Recognition of Exosporium Protein C by an Antibody Fv

The site on exosporium protein C from Bacillales posed a problem of mixed chemistry. Its strands and loops presented a glutamate and two arginines among nonpolar side chains and exposed backbone, so a binder had to accommodate opposite charges while finding surface to pack against. All structures and binding effects described here are computed predictions, however plausible, and none was measured.

The target sequence was MAIPFGVGTETTVLTLPVVTTQNLQPVKLDGFVQIQAVIPLGLLSYEYGVNLRIRRNGNLLLTETLRQGNSITLTLSFTQVSSIPISLVDNNSLLGTNTYTVTVEFFARSGAGVTITAQSRAINALTI

The starting Fv, numbered sequentially along each chain, was VH: EVQLVESGGGLIQPGGSLRLSCAASGLTVSKYFMHWVRQAPGKGLEWVSVLYFTGKAHYADSVKGRFTISRNNSKNTLYLQMNSLRAEDTAIYYCARSQGEGFDSWGQGTLVTVSS VL: DIQMTQSPSSVSASVGDRVTITCRASQGIGKELAWYQQKPGKAPQLLIYAASNLQSGVPPRFSGSGSGTDFTLTITSLQPEDFASYYCQQYLNLSSITFGGGTKVEIK

The two are predicted to dock like this:
Amino acid sequence: MAIPFGVGTETTVLTLPVVTTQNLQPVKLDGFVQIQAVIPLGLLSYEYGVNLRIRRNGNLLLTETLRQGNSITLTLSFTQVSSIPISLVDNNSLLGTNTYTVTVEFFARSGAGVTITAQSRAINALTI
Amino acid sequence: EVQLVESGGGLIQPGGSLRLSCAASGLTVSKYFMHWVRQAPGKGLEWVSVLYFTGKAHYADSVKGRFTISRNNSKNTLYLQMNSLRAEDTAIYYCARSQGEGFDSWGQGTLVTVSS
Amino acid sequence: DIQMTQSPSSVSASVGDRVTITCRASQGIGKELAWYQQKPGKAPQLLIYAASNLQSGVPPRFSGSGSGTDFTLTITSLQPEDFASYYCQQYLNLSSITFGGGTKVEIK
């Protein structure tokens, strides 16, 4: 899944409806999003930044930031794969269906040739 | 609100050295691409240098080997060390922030005059 | 280095006029182009990024277009506060940034 570059541009990569039987029932969320960066040929150094955000019914619960960069001694294209873990307890769920969304924002890059995709990804919930 | 405030400009003789400072508030300098841009009196904009968030630096050919960009994260301040100054380095020096596209925050500049 | 050729170097126009400024890159830069406004004695301010996207707070009378090598900034109804210098900038790679030579817009 391609993630377009843009400050403030969020791409939804996971959606999970969770049914609770009472207000404020705790919901434990666990999962991951695998981020692939492609670094183009001809760069001697690179940097990029990605935010992962988790929301319940549009309300922000957590932001996780991945920042990566290095100097390259060879002028070769390569891929870099990182896994962003998800682990959080939501204590503010509503009675009934709560929709959790996971979004990715590609908010920083050192050059236009740096591209980001969301690869393998999963999220699950346990009501407590 | 983002604010960038440059200081350290002044009059210096050719061959001299100056260090410019850019104090930041409302942003953390180590989290962004930070740039120096200069403008000679009555002339256009000239890019000088960038500092990447990992600390990697790049320079325009006109200043390579003479200028060094750096930062102090505890003071949230960007620096430009200018050595072997020449008359053509006379300009207003701006610091600016980028996230990977245009420069969306600028300071008001500090004047450097290199004259005998 | 990627050279940015900006034209015209100056233009005189009346309030309400349409003004067009062009910028040409010496090689393809995709849409990695920004436009800046600089008023006398002030720092530049970002108007347009990614060739056509308006920066937050920029009036909708400003627009940008183009890709590859040829780019245009348009002011569709010139206002007295638009008297300024305008610069294009390529940012294909942040390790090598270049600006156009600038365009001074004068209001009659």
């Amino acid at each position: 899944m391609a993630i377009p570059f843009g400050v403030g541009t969020e791409t939804t990569v996971l959606t999970l409806p969770v049914v609770t039987t009472q207000n404020l029932q705790p919901v434990k969320l666990d999962g991951f999003v695998q981020i692939q960066a492609v670094i183009p040929l001809g760069l001697l150094s690179y940097e990029y930044g990605v935010n992962l955000r988790i929301r319940r019914n549009g309300n922000l619960l957590l932001t996780e930031t991945l920042r990566q960069g290095n100097s390259i001694t060879l002028t070769l294209s390569f891929t870099q794969v990182s896994s962003i873990p998800i682990s959080l307890v939501d204590n503010n769920s509503l009675l009934g269906t709560n929709t959790y969304t996971v979004t990715v924002e590609f908010f920083a890059r050192s050059g236009a040739g740096v591209t980001i995709t969301a690869q393998s990804r999963a999220i699950n919930a346990l009501t407590i | 609100e983002v604010q960038l405030v440059e200081s350290g400009g002044g009059l210096i003789q050719p061959g001299g050295s100056l260090r410019l400072s850019c104090a930041a508030s409302g942003l953390t300098v180590s989290k962004y691409f930070m740039h120096w841009v200069r403008q000679a009196p009555g002339k256009g904009l000239e890019w000088v240098s960038v500092l990447y968030f990992t600390g990697k630096a790049h320079y325009a050919d006109s200043v390579k080997g003479r200028f060094t960009i750096s930062r102090n994260n505890s003071k949230n301040t960007l620096y430009l060390q200018m050595n072997s100054l020449r008359a053509e380095d006379t300009a207003i020096y701006y610091c600016a922030r980028s996230q990977g596209e245009g420069f969306d925050s600028w300071g008001q500049g500090t004047l450097v005059t290199v004259s005998s | 280095d990627i050279q940015m050729t900006q034209s015209p170097s100056s233009v005189s126009a009346s309030v309400g006029d349409r003004v067009t400024i062009t910028c040409r890159a010496s090689q393809g830069i995709g849409k990695e182009l920004a436009w800046y406004q600089q008023k006398p004695g002030k720092a530049p301010q970002l108007l347009i990024y990614a060739a056509s996207n308006l920066q937050s707070g920029v009036p909708p009378r400003f627009s940008g277009s183009g890709s590859g090598t040829d780019f245009t900034l348009t002011i569709t109804s010139l206002q007295p506060e638009d008297f300024a210098s305008y610069y294009c900038q390529q940012y294909l790679n942040l390790s090598s940034i270049t600006f156009g030579g600038g365009t001074k817009v004068e209001i009659k």

In the starting model, heavy-chain CDR-H1 and CDR-H2 gathered around target E47 and R67, CDR-H3 reached target F5, V7 and R109, and the light chain met the target stretch from R109 to A112. Each mutant was built from and compared with the reference, the best design up to that point.

The first mutant combined heavy-chain Q99R in CDR-H3 with light-chain E32D in CDR-L1. Judged against the reference, its predicted hold was far looser, and it could not be placed reliably on the target. Q99 had packed against target V7 and shared a backbone hydrogen bond with R109, while E32 had formed a salt bridge with that arginine. Adding a positive charge nearby and shortening the acid could each have been costly.

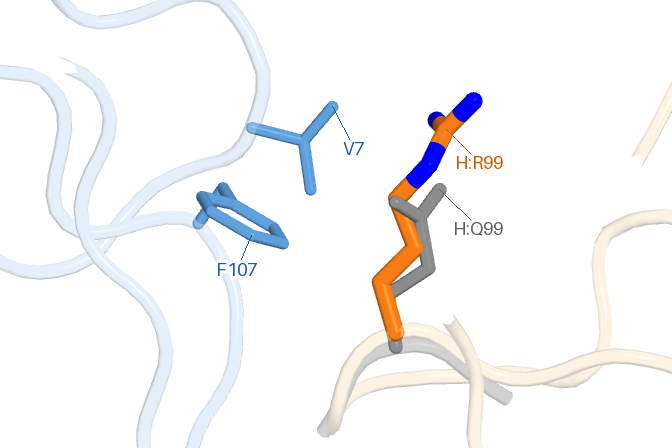
Heavy-chain Q99R is shown near target V7 and F107, with the old side chain gray, the new one orange and target residues blue. Each close-up shows one of several predicted models, with close polar atoms joined by dashes; the text goes by what most predictions agree on, which may be fewer bonds.

Light-chain L92I and N93Y, both in CDR-L3, were together predicted to disfavor binding. Isoleucine kept the backbone hydrogen bond to target A112, and tyrosine packed against target L43, which asparagine had only grazed. The contacts did not explain the loss.

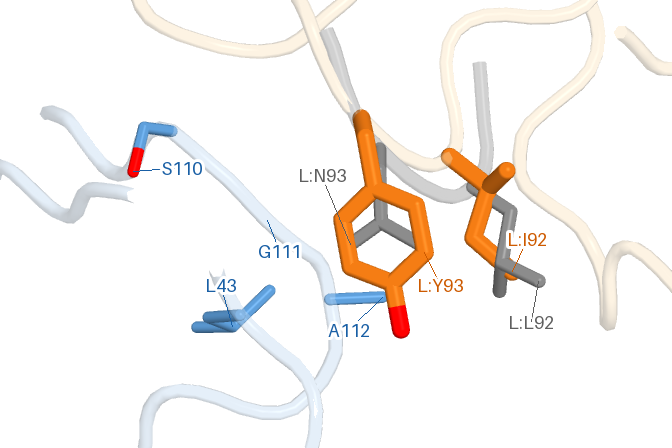
Light-chain L92I and N93Y are shown with target L43, S110, G111 and A112.

Next came heavy-chain T54S in CDR-H2, with light-chain N93D. The pair was predicted to help binding and became the reference. Serine preserved both hydrogen bonds to target E47 but gave up threonine's packing on E47 and G69, while aspartate remained at the fringe. The hydroxyl thus seemed sufficient without the methyl group, although this comparison could not apportion the gain.

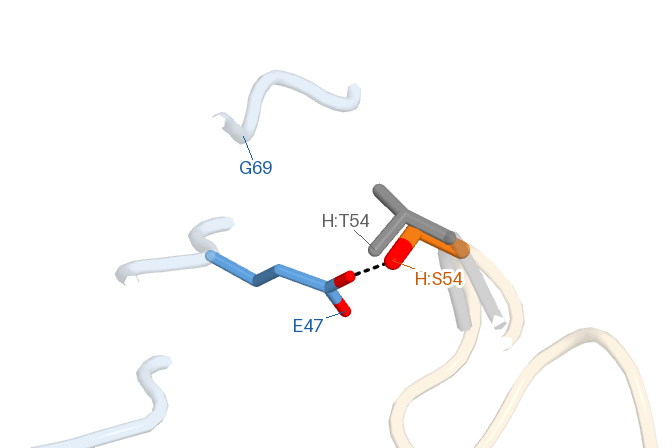
Heavy-chain T54S is shown with target E47 and G69.

With heavy-chain Q99A, the modelled grip was neither firmer nor looser, and the reference stood. Alanine retained the backbone hydrogen bond to target R109 but no longer reached V7, and the salt bridge from light-chain E32 to R109 also disappeared. The glutamine side chain apparently offered little net benefit.

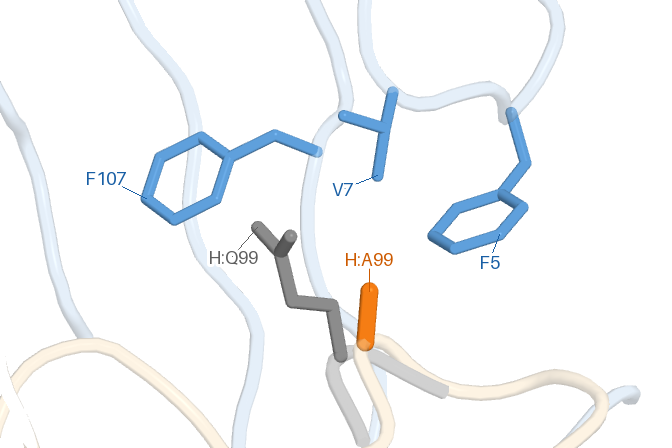
Heavy-chain Q99A is shown with target F5, V7 and F107.

Heavy-chain F53G in CDR-H2 and E101D in CDR-H3 strongly disfavored binding in the prediction. Glycine kept the backbone hydrogen bond to target E47 but lost all the ring's packing on E47, Y48 and R67. Aspartate still lay against target F5, making the missing ring the likelier cause.

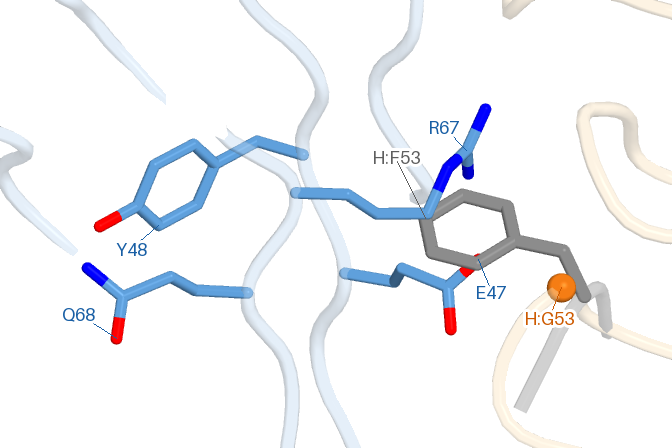
Heavy-chain F53G is shown with target E47, Y48, R67 and Q68.

The following mutant carried heavy-chain F33W in CDR-H1 and H58F in CDR-H2. It was expected to bind much more weakly. Tryptophan kept the packing on target E47, R109 and S110, reached A108 and donated a hydrogen bond to E47. However, F58 could not reproduce histidine's hydrogen bond to target S45, and heavy-chain Q99 lost its backbone bond to R109. Crowding by the larger ring, the loss of a polar partner, or both may have outweighed the new contacts.

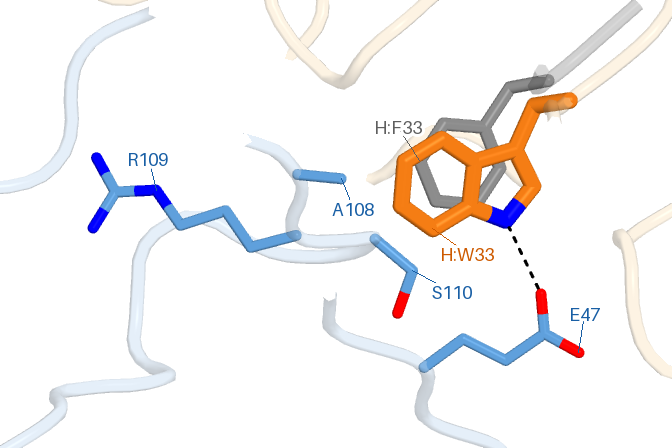
Heavy-chain F33W is shown with target E47, A108, R109 and S110.

Heavy-chain K31E in CDR-H1 gave a firmer predicted hold and was carried forward. Like lysine, glutamate packed against target R67 and made a backbone hydrogen bond to it. With the contacts unchanged, the gain probably came from replacing a repulsive charge with an attractive one, even without a modelled salt bridge.

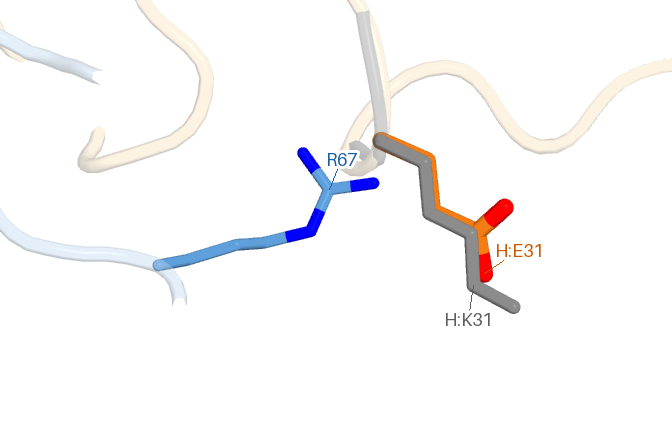
Heavy-chain K31E is shown beside target R67.

The reversion of light-chain D93N had a neutral influence on computed binding, so aspartate stayed. It had come to rest against target L43, whereas asparagine only brushed L43 and the S110 to A112 loop. This indifference suggested that heavy-chain T54S had supplied most of the earlier joint gain.

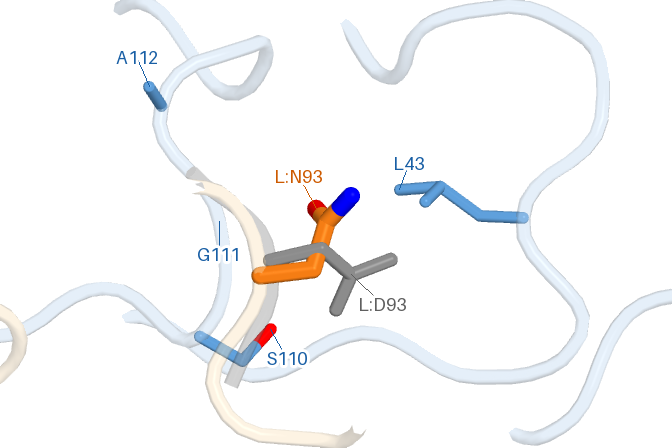
Light-chain D93N is shown with target L43, S110, G111 and A112.

Heavy-chain F53L was then tried, and it hurt predicted binding severely. Leucine kept the backbone bond to target E47 and the packing on R67 but no longer packed on E47 or Y48. Heavy-chain E31 also lost its backbone bond to R67, although heavy-chain F33 gained contact with target A108. A branched hydrocarbon seemed a poor substitute for a flat ring.

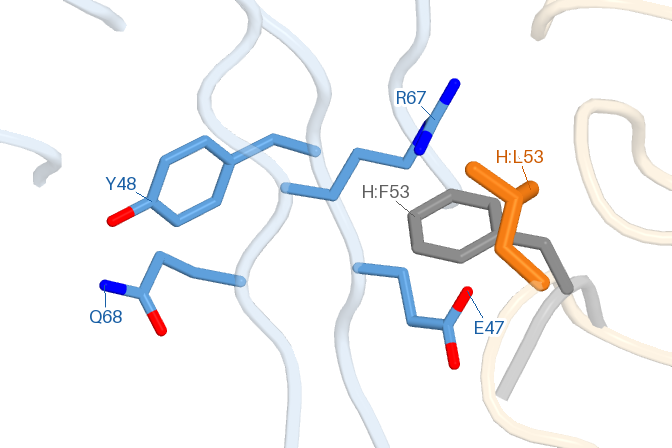
Heavy-chain F53L is shown with target E47, Y48, R67 and Q68.

Relative to the reference, heavy-chain E31T with K56R in CDR-H2 had a looser modelled hold. Threonine surrendered the charge, packing and backbone bond at target R67. Arginine kept the hydrogen bond that lysine by then made to target S71 and added packing on N70 and S71. The retreat from R67 was the more plausible cause.

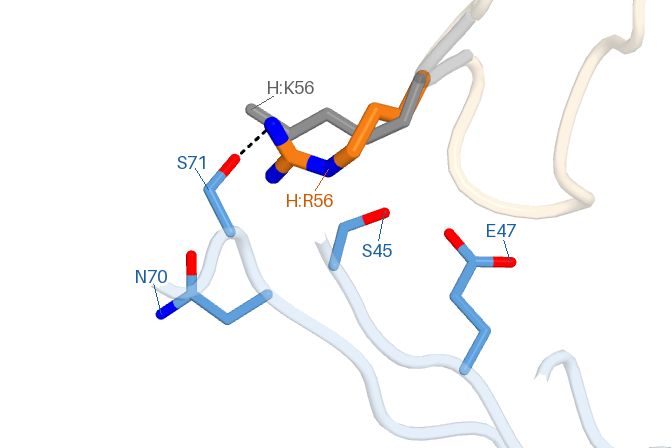
Heavy-chain K56R is shown with target S45, E47, N70 and S71.

Heavy-chain F33M with light-chain E32K was predicted to disfavor binding greatly, and no dependable binding geometry emerged. Methionine removed a ring that had lain against target E47, R109 and S110, and lysine put a positive charge where an acid had paired with R109. Either could have unsettled this region.

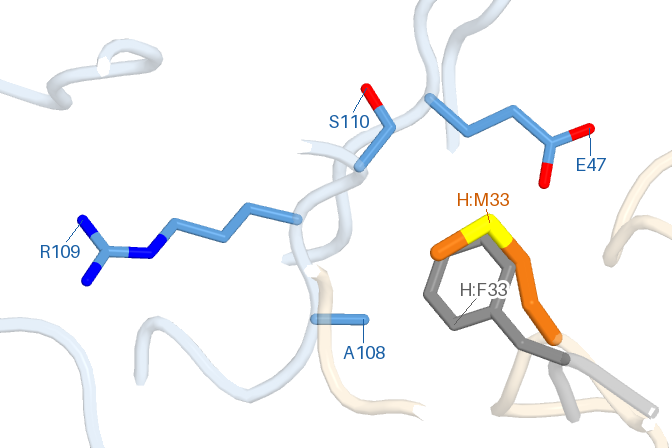
Heavy-chain F33M is shown with target E47, A108, R109 and S110.

Heavy-chain F53H came next and greatly weakened computed binding. Histidine maintained the backbone bond to target E47 and packed on E47 and R67, but it missed Y48. Aromaticity alone appeared insufficient when the ring was smaller and more polar.

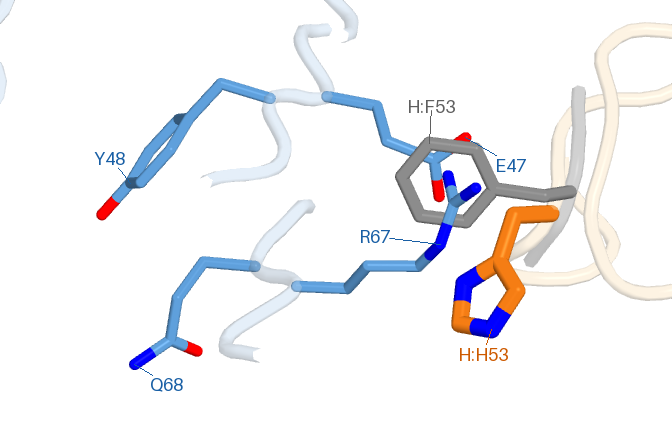
Heavy-chain F53H is shown with target E47, Y48, R67 and Q68.

Heavy-chain E101D on its own left the predicted hold about the same and was not adopted. Both acids packed against target F5. This tolerance pointed to heavy-chain F53G as the source of the large loss when the two had been combined.

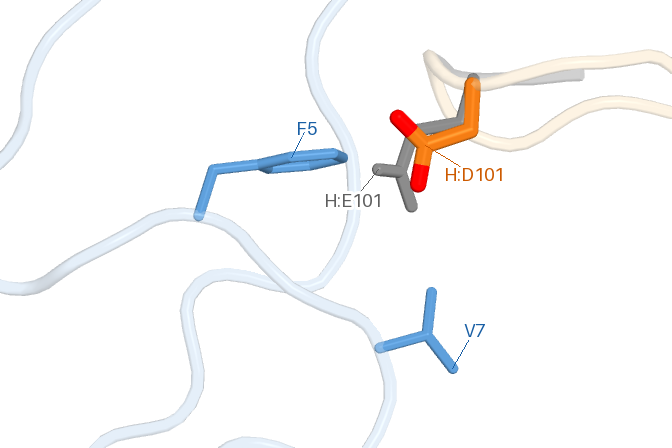
Heavy-chain E101D is shown with target F5 and V7.

Together, heavy-chain F53Y and Q99M were expected to disfavor binding strongly. Tyrosine gained a hydrogen bond to the backbone of target Q68 but lost the contact with Y48. Methionine preserved glutamine's contacts and also reached target F107. The added hydroxyl may have displaced the ring, though neither substitution was tested alone.

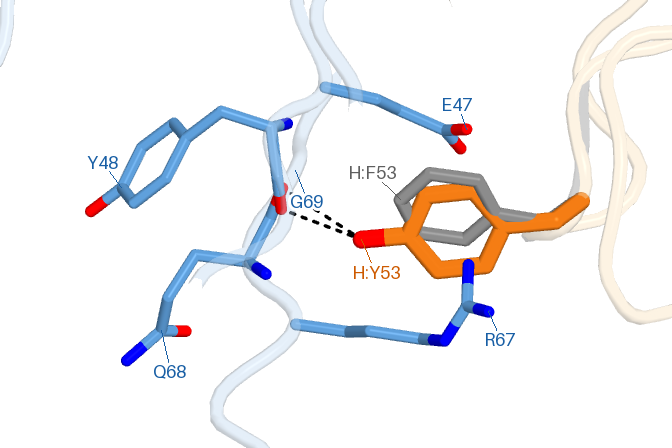
Heavy-chain F53Y is shown with target E47, Y48, R67, Q68 and G69.

Another mutant paired heavy-chain F53K with light-chain L92R. Predicted binding suffered badly, and the position of the Fv became uncertain. Lysine replaced the ring beside target R67, and arginine replaced a leucine whose backbone had bonded to target A112. Both brought positive charge toward an arginine-bearing surface, which may have compounded the loss of packing.

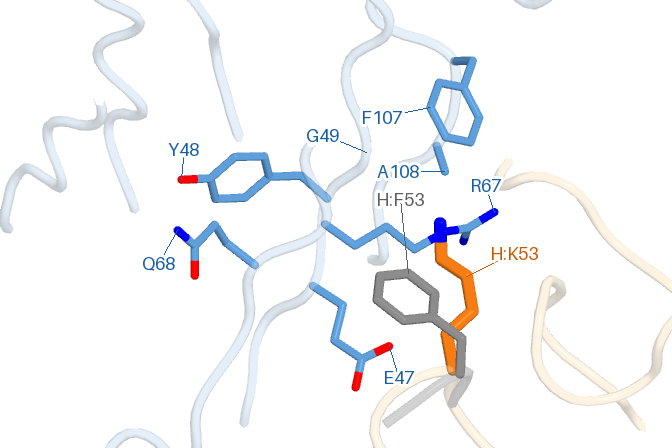
Heavy-chain F53K, laid onto the reference pose, is shown with target E47, Y48, G49, R67, Q68, F107 and A108.

Heavy-chain Y52E in CDR-H2 had a far looser computed hold, with no trustworthy placement on the target. Tyrosine had packed against target S45, E47 and S110. Glutamate removed that broad surface and probably introduced repulsion with E47.

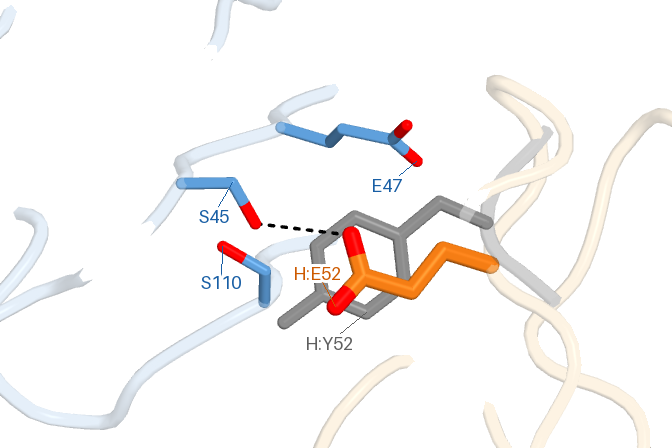
Heavy-chain Y52E is shown with target S45, E47 and S110.

Heavy-chain Q99L was predicted to favor binding and became the reference. Leucine kept the backbone bond to target R109 and the packing on V7, while extending to F107 and A108. It seemed to fill a nonpolar patch that glutamine used poorly and alanine left vacant. Methionine had also reached F107, but any benefit could have been masked by the accompanying heavy-chain F53Y.

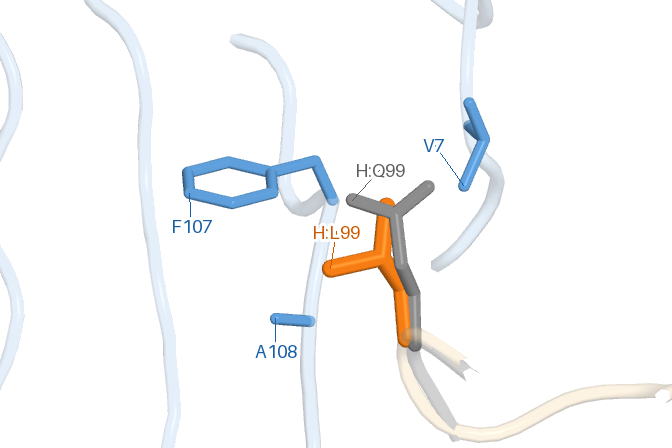
Heavy-chain Q99L is shown with target V7, F107 and A108.

This last mutant was the best overall, carrying heavy-chain K31E, T54S and Q99L with light-chain N93D. Its predicted binding was far better than that of the starting Fv, and its interface was modelled with confidence.

The final sequence was VH: EVQLVESGGGLIQPGGSLRLSCAASGLTVSEYFMHWVRQAPGKGLEWVSVLYFSGKAHYADSVKGRFTISRNNSKNTLYLQMNSLRAEDTAIYYCARSLGEGFDSWGQGTLVTVSS VL: DIQMTQSPSSVSASVGDRVTITCRASQGIGKELAWYQQKPGKAPQLLIYAASNLQSGVPPRFSGSGSGTDFTLTITSLQPEDFASYYCQQYLDLSSITFGGGTKVEIK

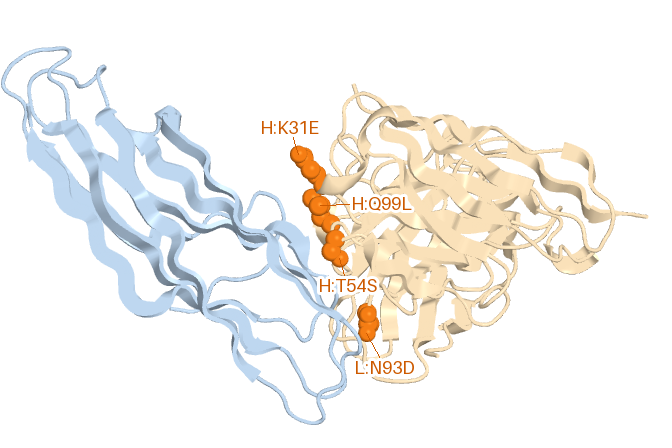
The final complex is shown with the target pale blue, the binder pale orange and the side chains that differ from the start as orange spheres.

The predictions favored an aromatic core around target E47, formed by heavy-chain F33, Y52 and F53. The evidence was strongest for F53, since every replacement that could be placed lost contact with target Y48 and fared far worse. Around this core, the favored heavy-chain residues were an acid at position 31 beside target R67, a small hydroxyl side chain at 54 bonding to E47, and leucine at 99 against V7, F107 and A108. Heavy-chain 101 accepted either acid, and light-chain 93 either aspartate or asparagine.

The best model also retained hydrogen bonds from heavy-chain K56 and H58 to target S71 and S45, the salt bridge from light-chain E32 to R109, and backbone bonds from heavy-chain L99 and light-chain L92 and L94 to R109, A112 and S110, though their separate worth was not established. The predictions argued against altering the core rings, placing an acid at heavy-chain 52, or bringing positive charge near the target's arginines. Additional contacts tended to be favored only when the existing fit survived.